# Side-chain swaps in a minibinder for ribosomal protein bS20

The target was small ribosomal subunit protein bS20, from Chloroflexota.

Target sequence: MPSKKSHRKQIKNQEYNKTISSKARNAIKDAKKAINEDPSSENTILSVKKAVQSLDKAAQKGVIHKNNAGRRKSRLMATLNESSNKK

Starting binder sequence: QSIREQLEDLGPNGKFALIILESVESGSIDPDSDEMFKVLVESLIQALDDPEKVKRLAEEAGSPKAFVALVN

Predicted starting complex, target first:
Amino acid sequence: MPSKKSHRKQIKNQEYNKTISSKARNAIKDAKKAINEDPSSENTILSVKKAVQSLDKAAQKGVIHKNNAGRRKSRLMATLNESSNKK
Amino acid sequence: QSIREQLEDLGPNGKFALIILESVESGSIDPDSDEMFKVLVESLIQALDDPEKVKRLAEEAGSPKAFVALVN
């Protein structure tokens, strides 16, 4: 009955990938919120770094396409830069 | 001491510039993007507070990848 063992492994992998994708999405959301509140704080910079790292991990694992990860990182960093320059 | 090493000691502005530099080095953002080159230059001006030096380095480099090499 190899399909039972194979099926459990497939479900575990799908849940792992969803977790990586959700962490990246949540990290981006948290970073955007932090930028809006105070773009120059160390906490905001750390939040952006965490988001960048989460996107890189998701791309490395193949959970999201590297072009998607790159575009989201670029927009997040541009958002921080714009917010920092307006203050 | 390289510009990259100086950025570690320049607070949040320096840390932001380092995030951008690392992303360019890894190839994870488009090294030919005019938007990202502008963001990198502006972040370095803020961190170093020396806009003329940063502008001269950017002109000499001609690209984000070459610029990263100059500041390392």

No experiment stands behind these structures or binding outcomes; all are predictions.

Variant 1. Glu42Arg reversed a charge in the binder's third helix, where the glutamate hydrogen-bonded to the target's Asn81 and Asn85. The prediction was that if this swap went ahead, the starting design would be much the better binder, so it remained the reference. The variant could not be placed reliably on the target. Arginine cannot accept hydrogen bonds as glutamate does, and its charge may be unwelcome on such a basic protein.

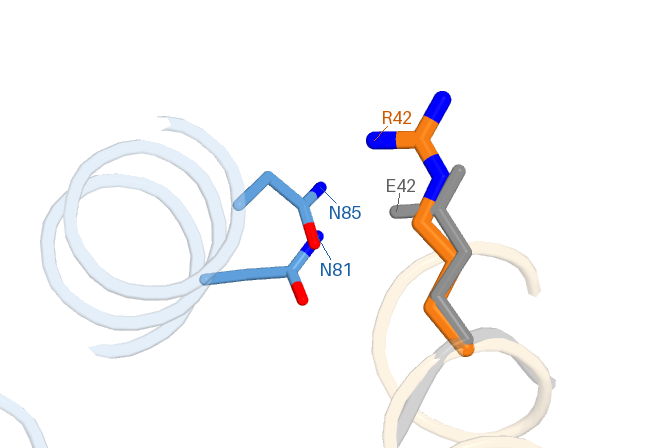
Glu42Arg, with the old side chain in gray, the new one in orange, and the target's Asn81 and Asn85 in blue. Throughout, dashed lines are the polar contacts of just the one model drawn; the text counts only contacts that most of the models share.

Variant 2. Phe16Arg replaced a ring in the binder's second helix that rested against target residues Ile45, Met77, Leu80 and Asn81. This binder was a far weaker predicted hit than the reference. The arginine touched Leu80 and hydrogen-bonded to the target's Asn81 and Ser84, but gave up Ile45 and Met77. New polar bonds probably could not repay the cost of putting a charge on a largely hydrophobic patch.

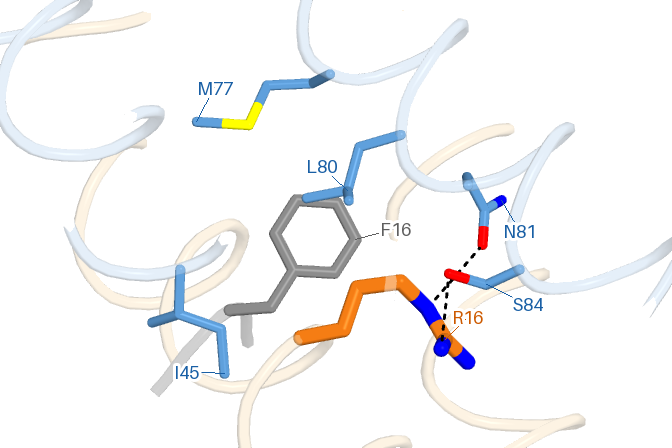
Phe16Arg beside target residues Ile45, Met77, Leu80, Asn81 and Ser84.

Variant 3. Pro12Lys changed a second-helix residue that lay against the target's Ser41 and Glu42. It left the binder's modelled hold far looser than that of the reference, with no dependable bound structure. A lysine near a glutamate might have formed a salt bridge, and the contacts do not explain why it fared so poorly.

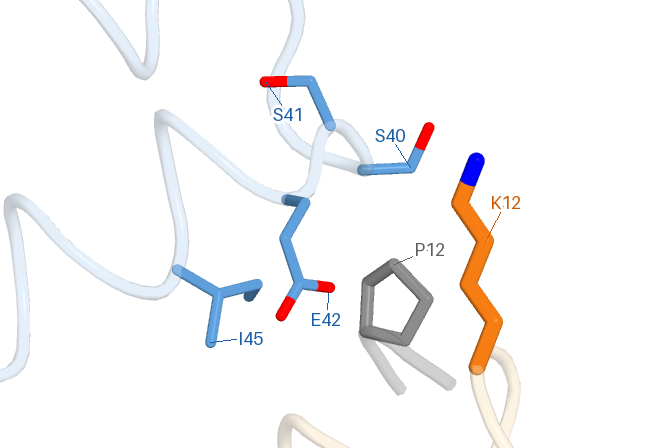
Pro12Lys near target residues Ser40, Ser41, Glu42 and Ile45.

Variant 4. Met36Ala shortened a third-helix side chain that touched the target's Ser74 and Ala78. With this swap, the computed association seemed to deteriorate sharply from the reference, and no clear binding position emerged. Alanine's single methyl group probably could not fill the space that methionine had occupied against the target helix.

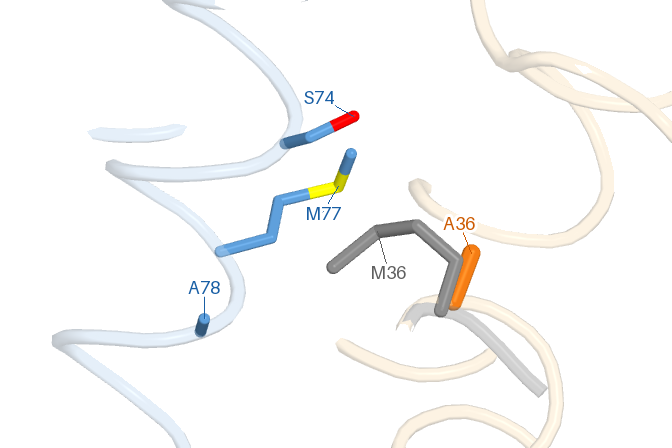
Met36Ala laid onto the reference pose, with target residues Ser74, Met77 and Ala78.

Variant 5. Ile20Arg put a long, charged side chain in the second helix, where isoleucine met the target's Met77. Following the swap, the complex showed severely impaired predicted binding relative to the reference. Its geometry was uncertain, but burying a charge beside methionine would likely be costly, since nothing in that side chain replaces the water an arginine must shed.

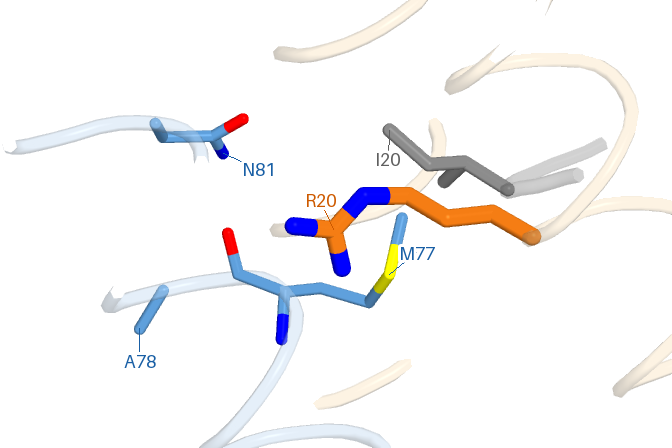
Ile20Arg with the target's Met77, Ala78 and Asn81.

Variant 6. Glu42Lys returned to the binder glutamate that bonded to the target's Asn81 and Asn85. If it were adopted, the reference was expected to outperform the result by a wide margin. As with arginine, there was no trustworthy placement. Two similar results suggested that this position needed a hydrogen-bond acceptor, disfavored positive charge, or both.

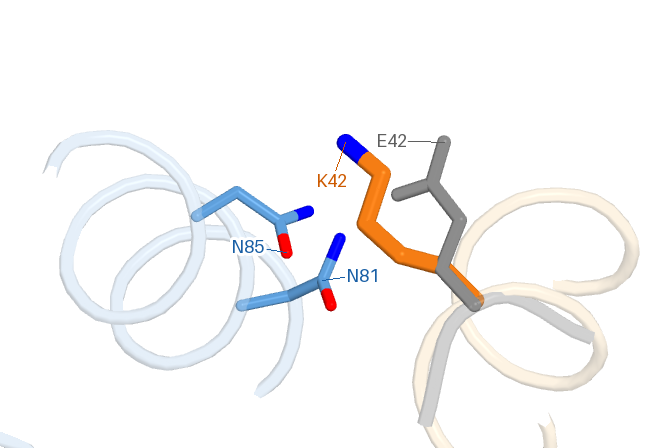
Glu42Lys overlaid on the reference pose, next to the target's Asn81 and Asn85.

Variant 7. Ile20Val trimmed one carbon from the second-helix residue touching the target's Met77. The binder carrying it was a stronger predicted hit and became the new reference. Valine kept the contact, and the binder's Ser23 now reached Met77 too. A smaller side chain that was still hydrophobic may have let the helix settle closer.

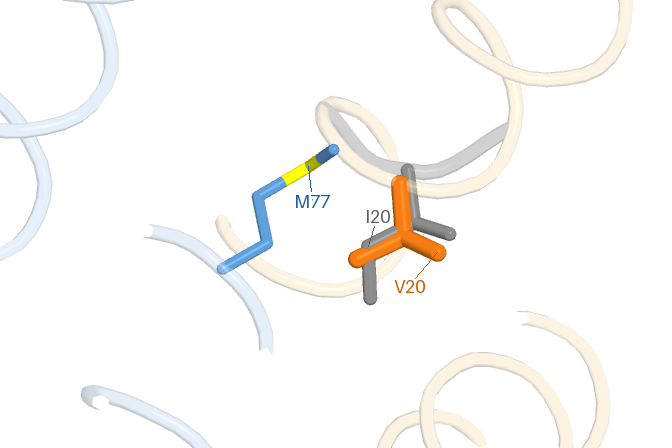
Ile20Val beside the target's Met77.

Variant 8. Pro12Ser + Gln46Met altered the second-helix proline, which touched the target's Glu42, and a third-helix glutamine that hydrogen-bonded to the target's Asn85. The pair left the predicted hold tighter than that of the reference, and both swaps were carried forward alongside Val20. The new residues only grazed the target, serine at Ser40 and Ile45, methionine at Asn81, Ser84 and Asn85. Elsewhere, binder Ser23 traded its Met77 contact for side-chain and backbone hydrogen bonds to target Lys73, while binder Ser28 lost a side-chain bond to Lys73 and gained a backbone bond to target Asp56. The benefit may have come from this reseating, though neither swap can be credited alone.

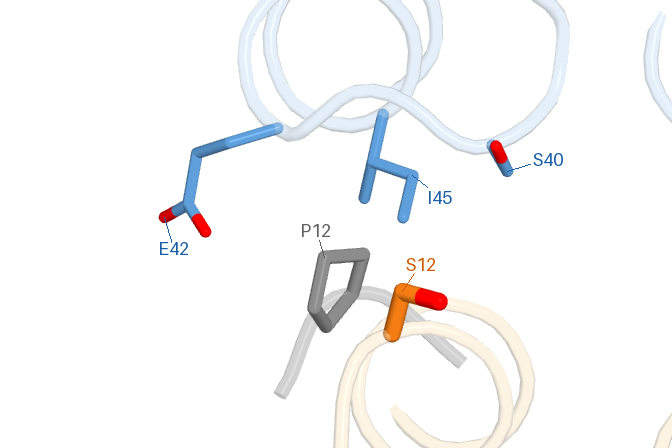
Pro12Ser with target residues Ser40, Glu42 and Ile45.

Variant 9. Ile29Lys + Glu35Leu changed a loop residue that brushed the target's Asn67 and Gly70, and a third-helix glutamate. The latter lay against target Ser74 and Ala78, hydrogen-bonded to Ser74, and held target Arg75 by a salt bridge and a bond to its backbone. With these swaps, the modelled association seemed to weaken relative to the reference. Lysine made only glancing contact, leucine kept the packing without the polar bonds, and binder Ser28 lost its backbone bonds. Removing the carboxylate was a plausible cause, but was not tested separately.

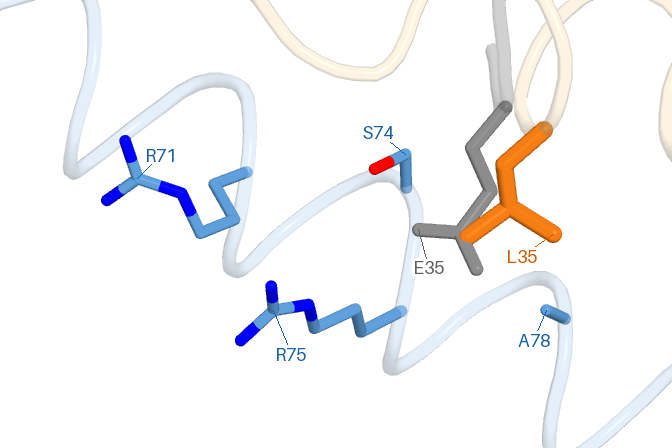
Glu35Leu among target residues Arg71, Ser74, Arg75 and Ala78.

Variant 10. Ser23Tyr + Gly27Trp introduced two aromatic rings. The second-helix serine had bonded to the target's Lys73, and the loop glycine had lightly touched target Asp56 and Lys73. Following the swaps, predicted binding fell far below the reference, and the complex had no convincing arrangement. Crowding near Lys73 or loss of the serine's hydrogen bonding could have been responsible.

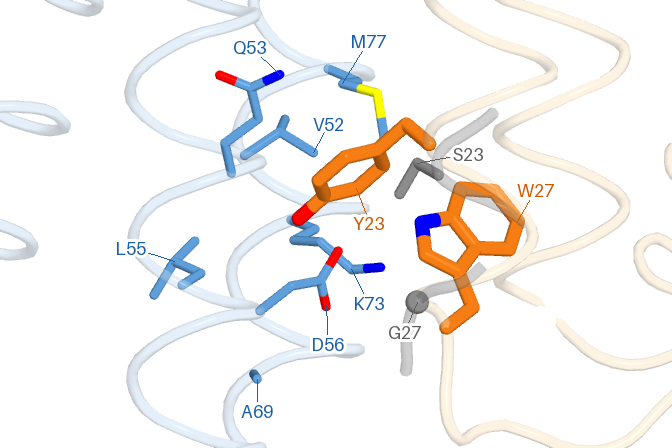
Ser23Tyr + Gly27Trp laid onto the reference pose, with target residues including Val52, Asp56, Lys73 and Met77.

Variant 11. Ser28Lys + Val39Glu added two charges. The loop serine touched target Lys66 and bonded through its backbone to target Asp56 and Lys73, while the third-helix valine sat on target Met77 and Ala78. If the pair went ahead, the reference was predicted to be by far the better binder. No reliable complex was obtained. Lysine may have been repelled by the target's lysines, or glutamate may have been a poor match for valine's nonpolar seat.

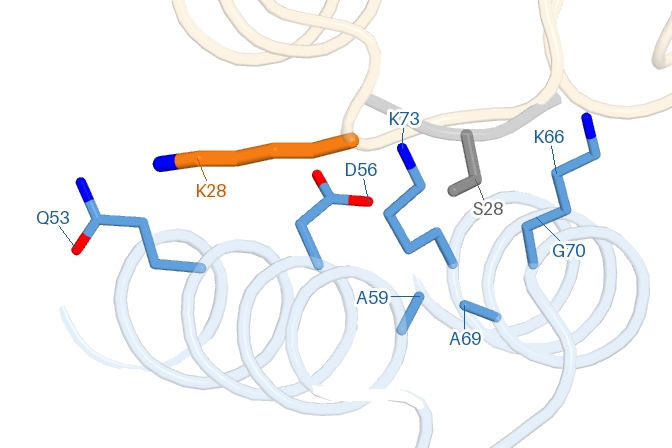
Ser28Lys overlaid on the reference pose, with target residues including Asp56, Lys66 and Lys73.

Variant 12. Gly27Tyr changed only the loop glycine that skimmed the target's Asp56 and Lys73. The resulting binder was a much weaker computed hit than the reference, and its position on the target was unresolved. Together with the earlier tryptophan variant, this suggested that the loop had little room for a ring or relied on glycine's backbone freedom.

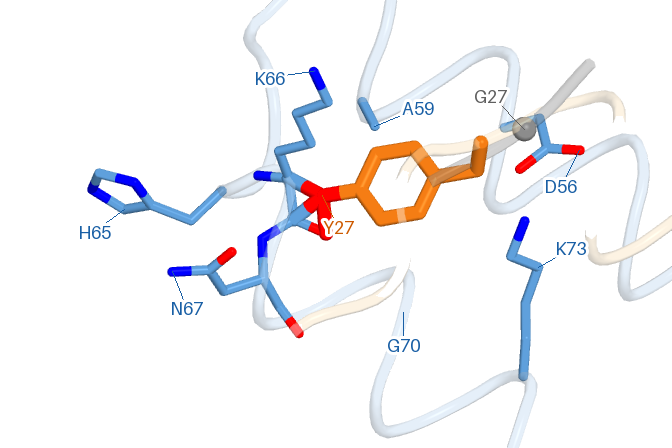
Gly27Tyr with target residues including Asp56, Lys66, Asn67 and Lys73.

Variant 13. Glu35Tyr + Glu42Thr removed two acids from the binder's third helix. The first had bonded to target Ser74 and Arg75, and the second had touched target Asn81 and bonded to Asn85. The swaps left the expected hold far looser than that of the reference, without a well-defined bound structure. Losing polar anchors at both places was a likely reason, consistent with earlier variants, though their shares could not be separated.

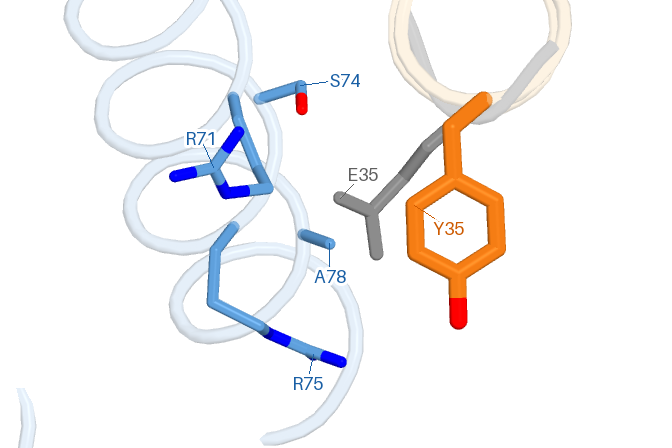
Glu35Tyr laid onto the reference pose, beside target residues Arg71, Ser74, Arg75 and Ala78.

Variant 14. Ser28Glu placed an acid at the loop position that touched target Lys66 and made backbone bonds to target Asp56 and Lys73. With it, the predicted association seemed to deteriorate greatly against the reference, and no credible placement remained. Since variants with either charge here had fared badly, the loop may simply have needed a small residue to bring its backbone close.

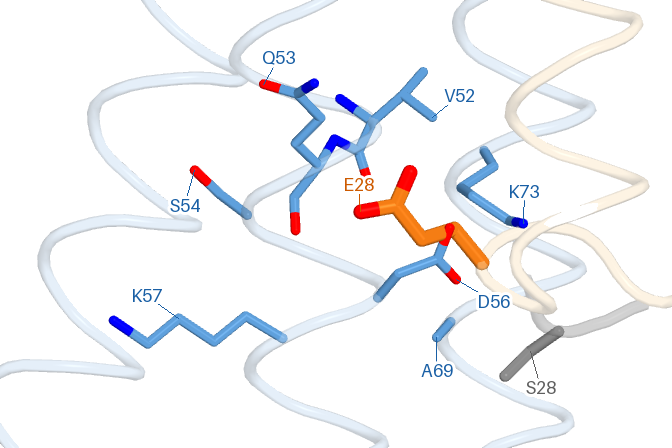
Ser28Glu overlaid on the reference pose, with target residues including Gln53, Asp56, Lys57 and Lys73.

Variant 15. Phe16Val + Asp30Trp shrank the second-helix residue covering target Met77 and Leu80 and enlarged a loop residue lying against target Arg71. Following the swaps, the complex showed heavily impaired computed binding compared with the reference. Valine still reached Met77 and Leu80, but tryptophan settled on target Val52, Lys73 and Met77. Binder Ser23 lost its bonds to Lys73, and binder Lys15 lost its salt bridge. The bulky ring may have displaced the binder, or valine may have covered the patch too thinly.

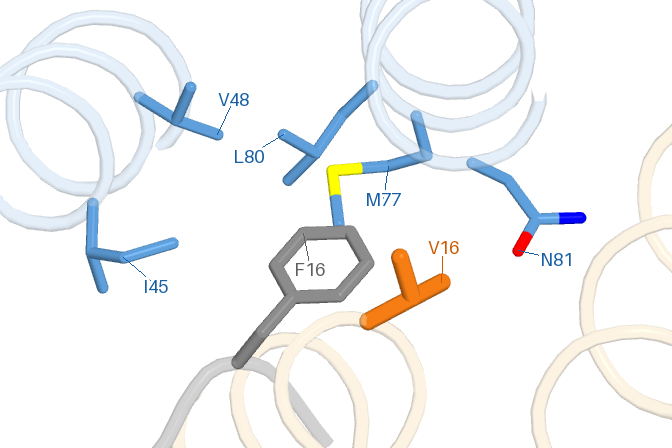
Phe16Val with target residues Ile45, Val48, Met77, Leu80 and Asn81.

Variant 16. Lys15Glu reversed the charge of the second-helix residue that formed a salt bridge with the target's Glu42. If this swap were kept, the reference was expected to be the better binder. The glutamate found another salt bridge, with target Lys49, and touched target Ile45. However, binder Ser23 lost its bonds to target Lys73, and binder Ser28 its backbone bond to target Asp56. The new pairing perhaps drew the binder out of register.

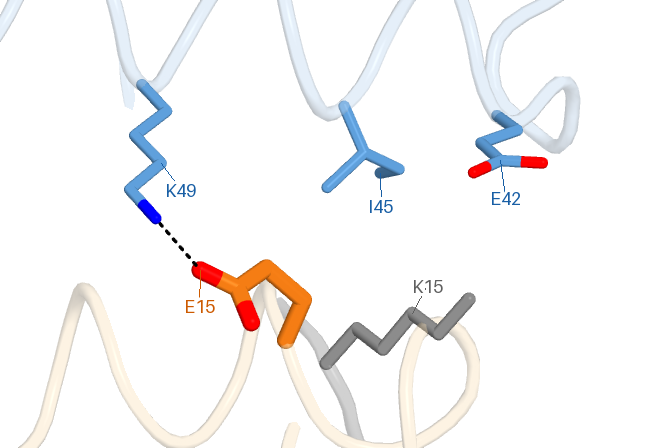
Lys15Glu with the target's Glu42, Ile45 and Lys49.

Variant 17. Val20Ile + Ser28Lys restored isoleucine at the position touching target Met77 and replaced the loop serine that engaged target Asp56, Lys66 and Lys73. The pair left the modelled hold much looser than that of the reference. The binder sat differently, with isoleucine on target Ile45 and lysine hydrogen-bonded to target Ser40. Isoleucine had been compatible with the original placement, so lysine was the likelier cause of the move, though it was never tried alone.

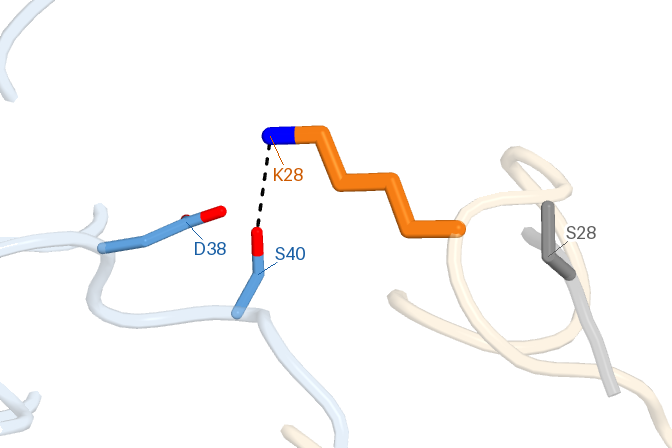
Ser28Lys with the old binder laid onto the new pose, near the target's Asp38 and Ser40.

The best design overall was variant 8, carrying Pro12Ser + Ile20Val + Gln46Met. It was predicted to bind far better than the start, and its interface was modelled with confidence.

Final binder sequence: QSIREQLEDLGSNGKFALIVLESVESGSIDPDSDEMFKVLVESLIMALDDPEKVKRLAEEAGSPKAFVALVN

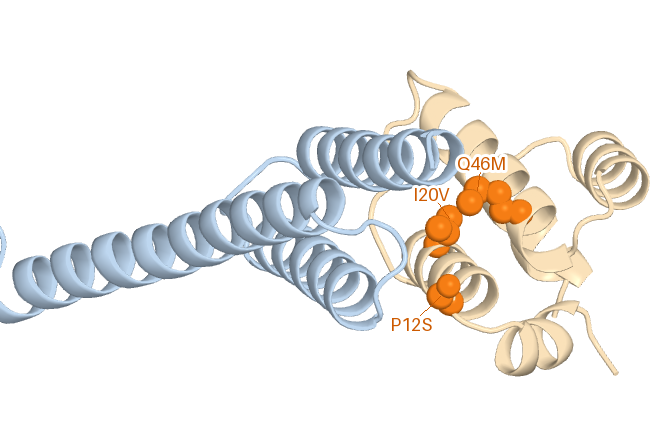
The final complex, with the target in pale blue, the binder in pale orange, and the Pro12Ser, Ile20Val and Gln46Met side chains as orange spheres.

For this target, the predictions favored a hydrophobic center around its Met77, supplied by the binder's Phe16, Val20, Met36 and Val39, with binder Ile19 covering target Ile45 and Lys49. Large nonpolar side chains suited positions 16 and 36, while valine was preferred to isoleucine at 20. Serine at 12 and methionine at 46 helped as a pair, despite making little contact themselves.

Around that center, they favored specific polar partners: binder Lys15 for target Glu42, binder Glu35 for target Ser74 and Arg75, and binder Glu42 for target Asn81 and Asn85. Near the target's Asp56 and Lys73, they favored the binder's small Ser23, Gly27 and Ser28, with the backbone doing much of the bonding. The evidence for positions 23, 35 and 39 came only from paired swaps.

The changes to avoid in the binder, by these predictions, were charges in the hydrophobic center, a cut to alanine at 36, lysine at 12, reversed charges at 15 or 42, and large side chains at 27 or 28.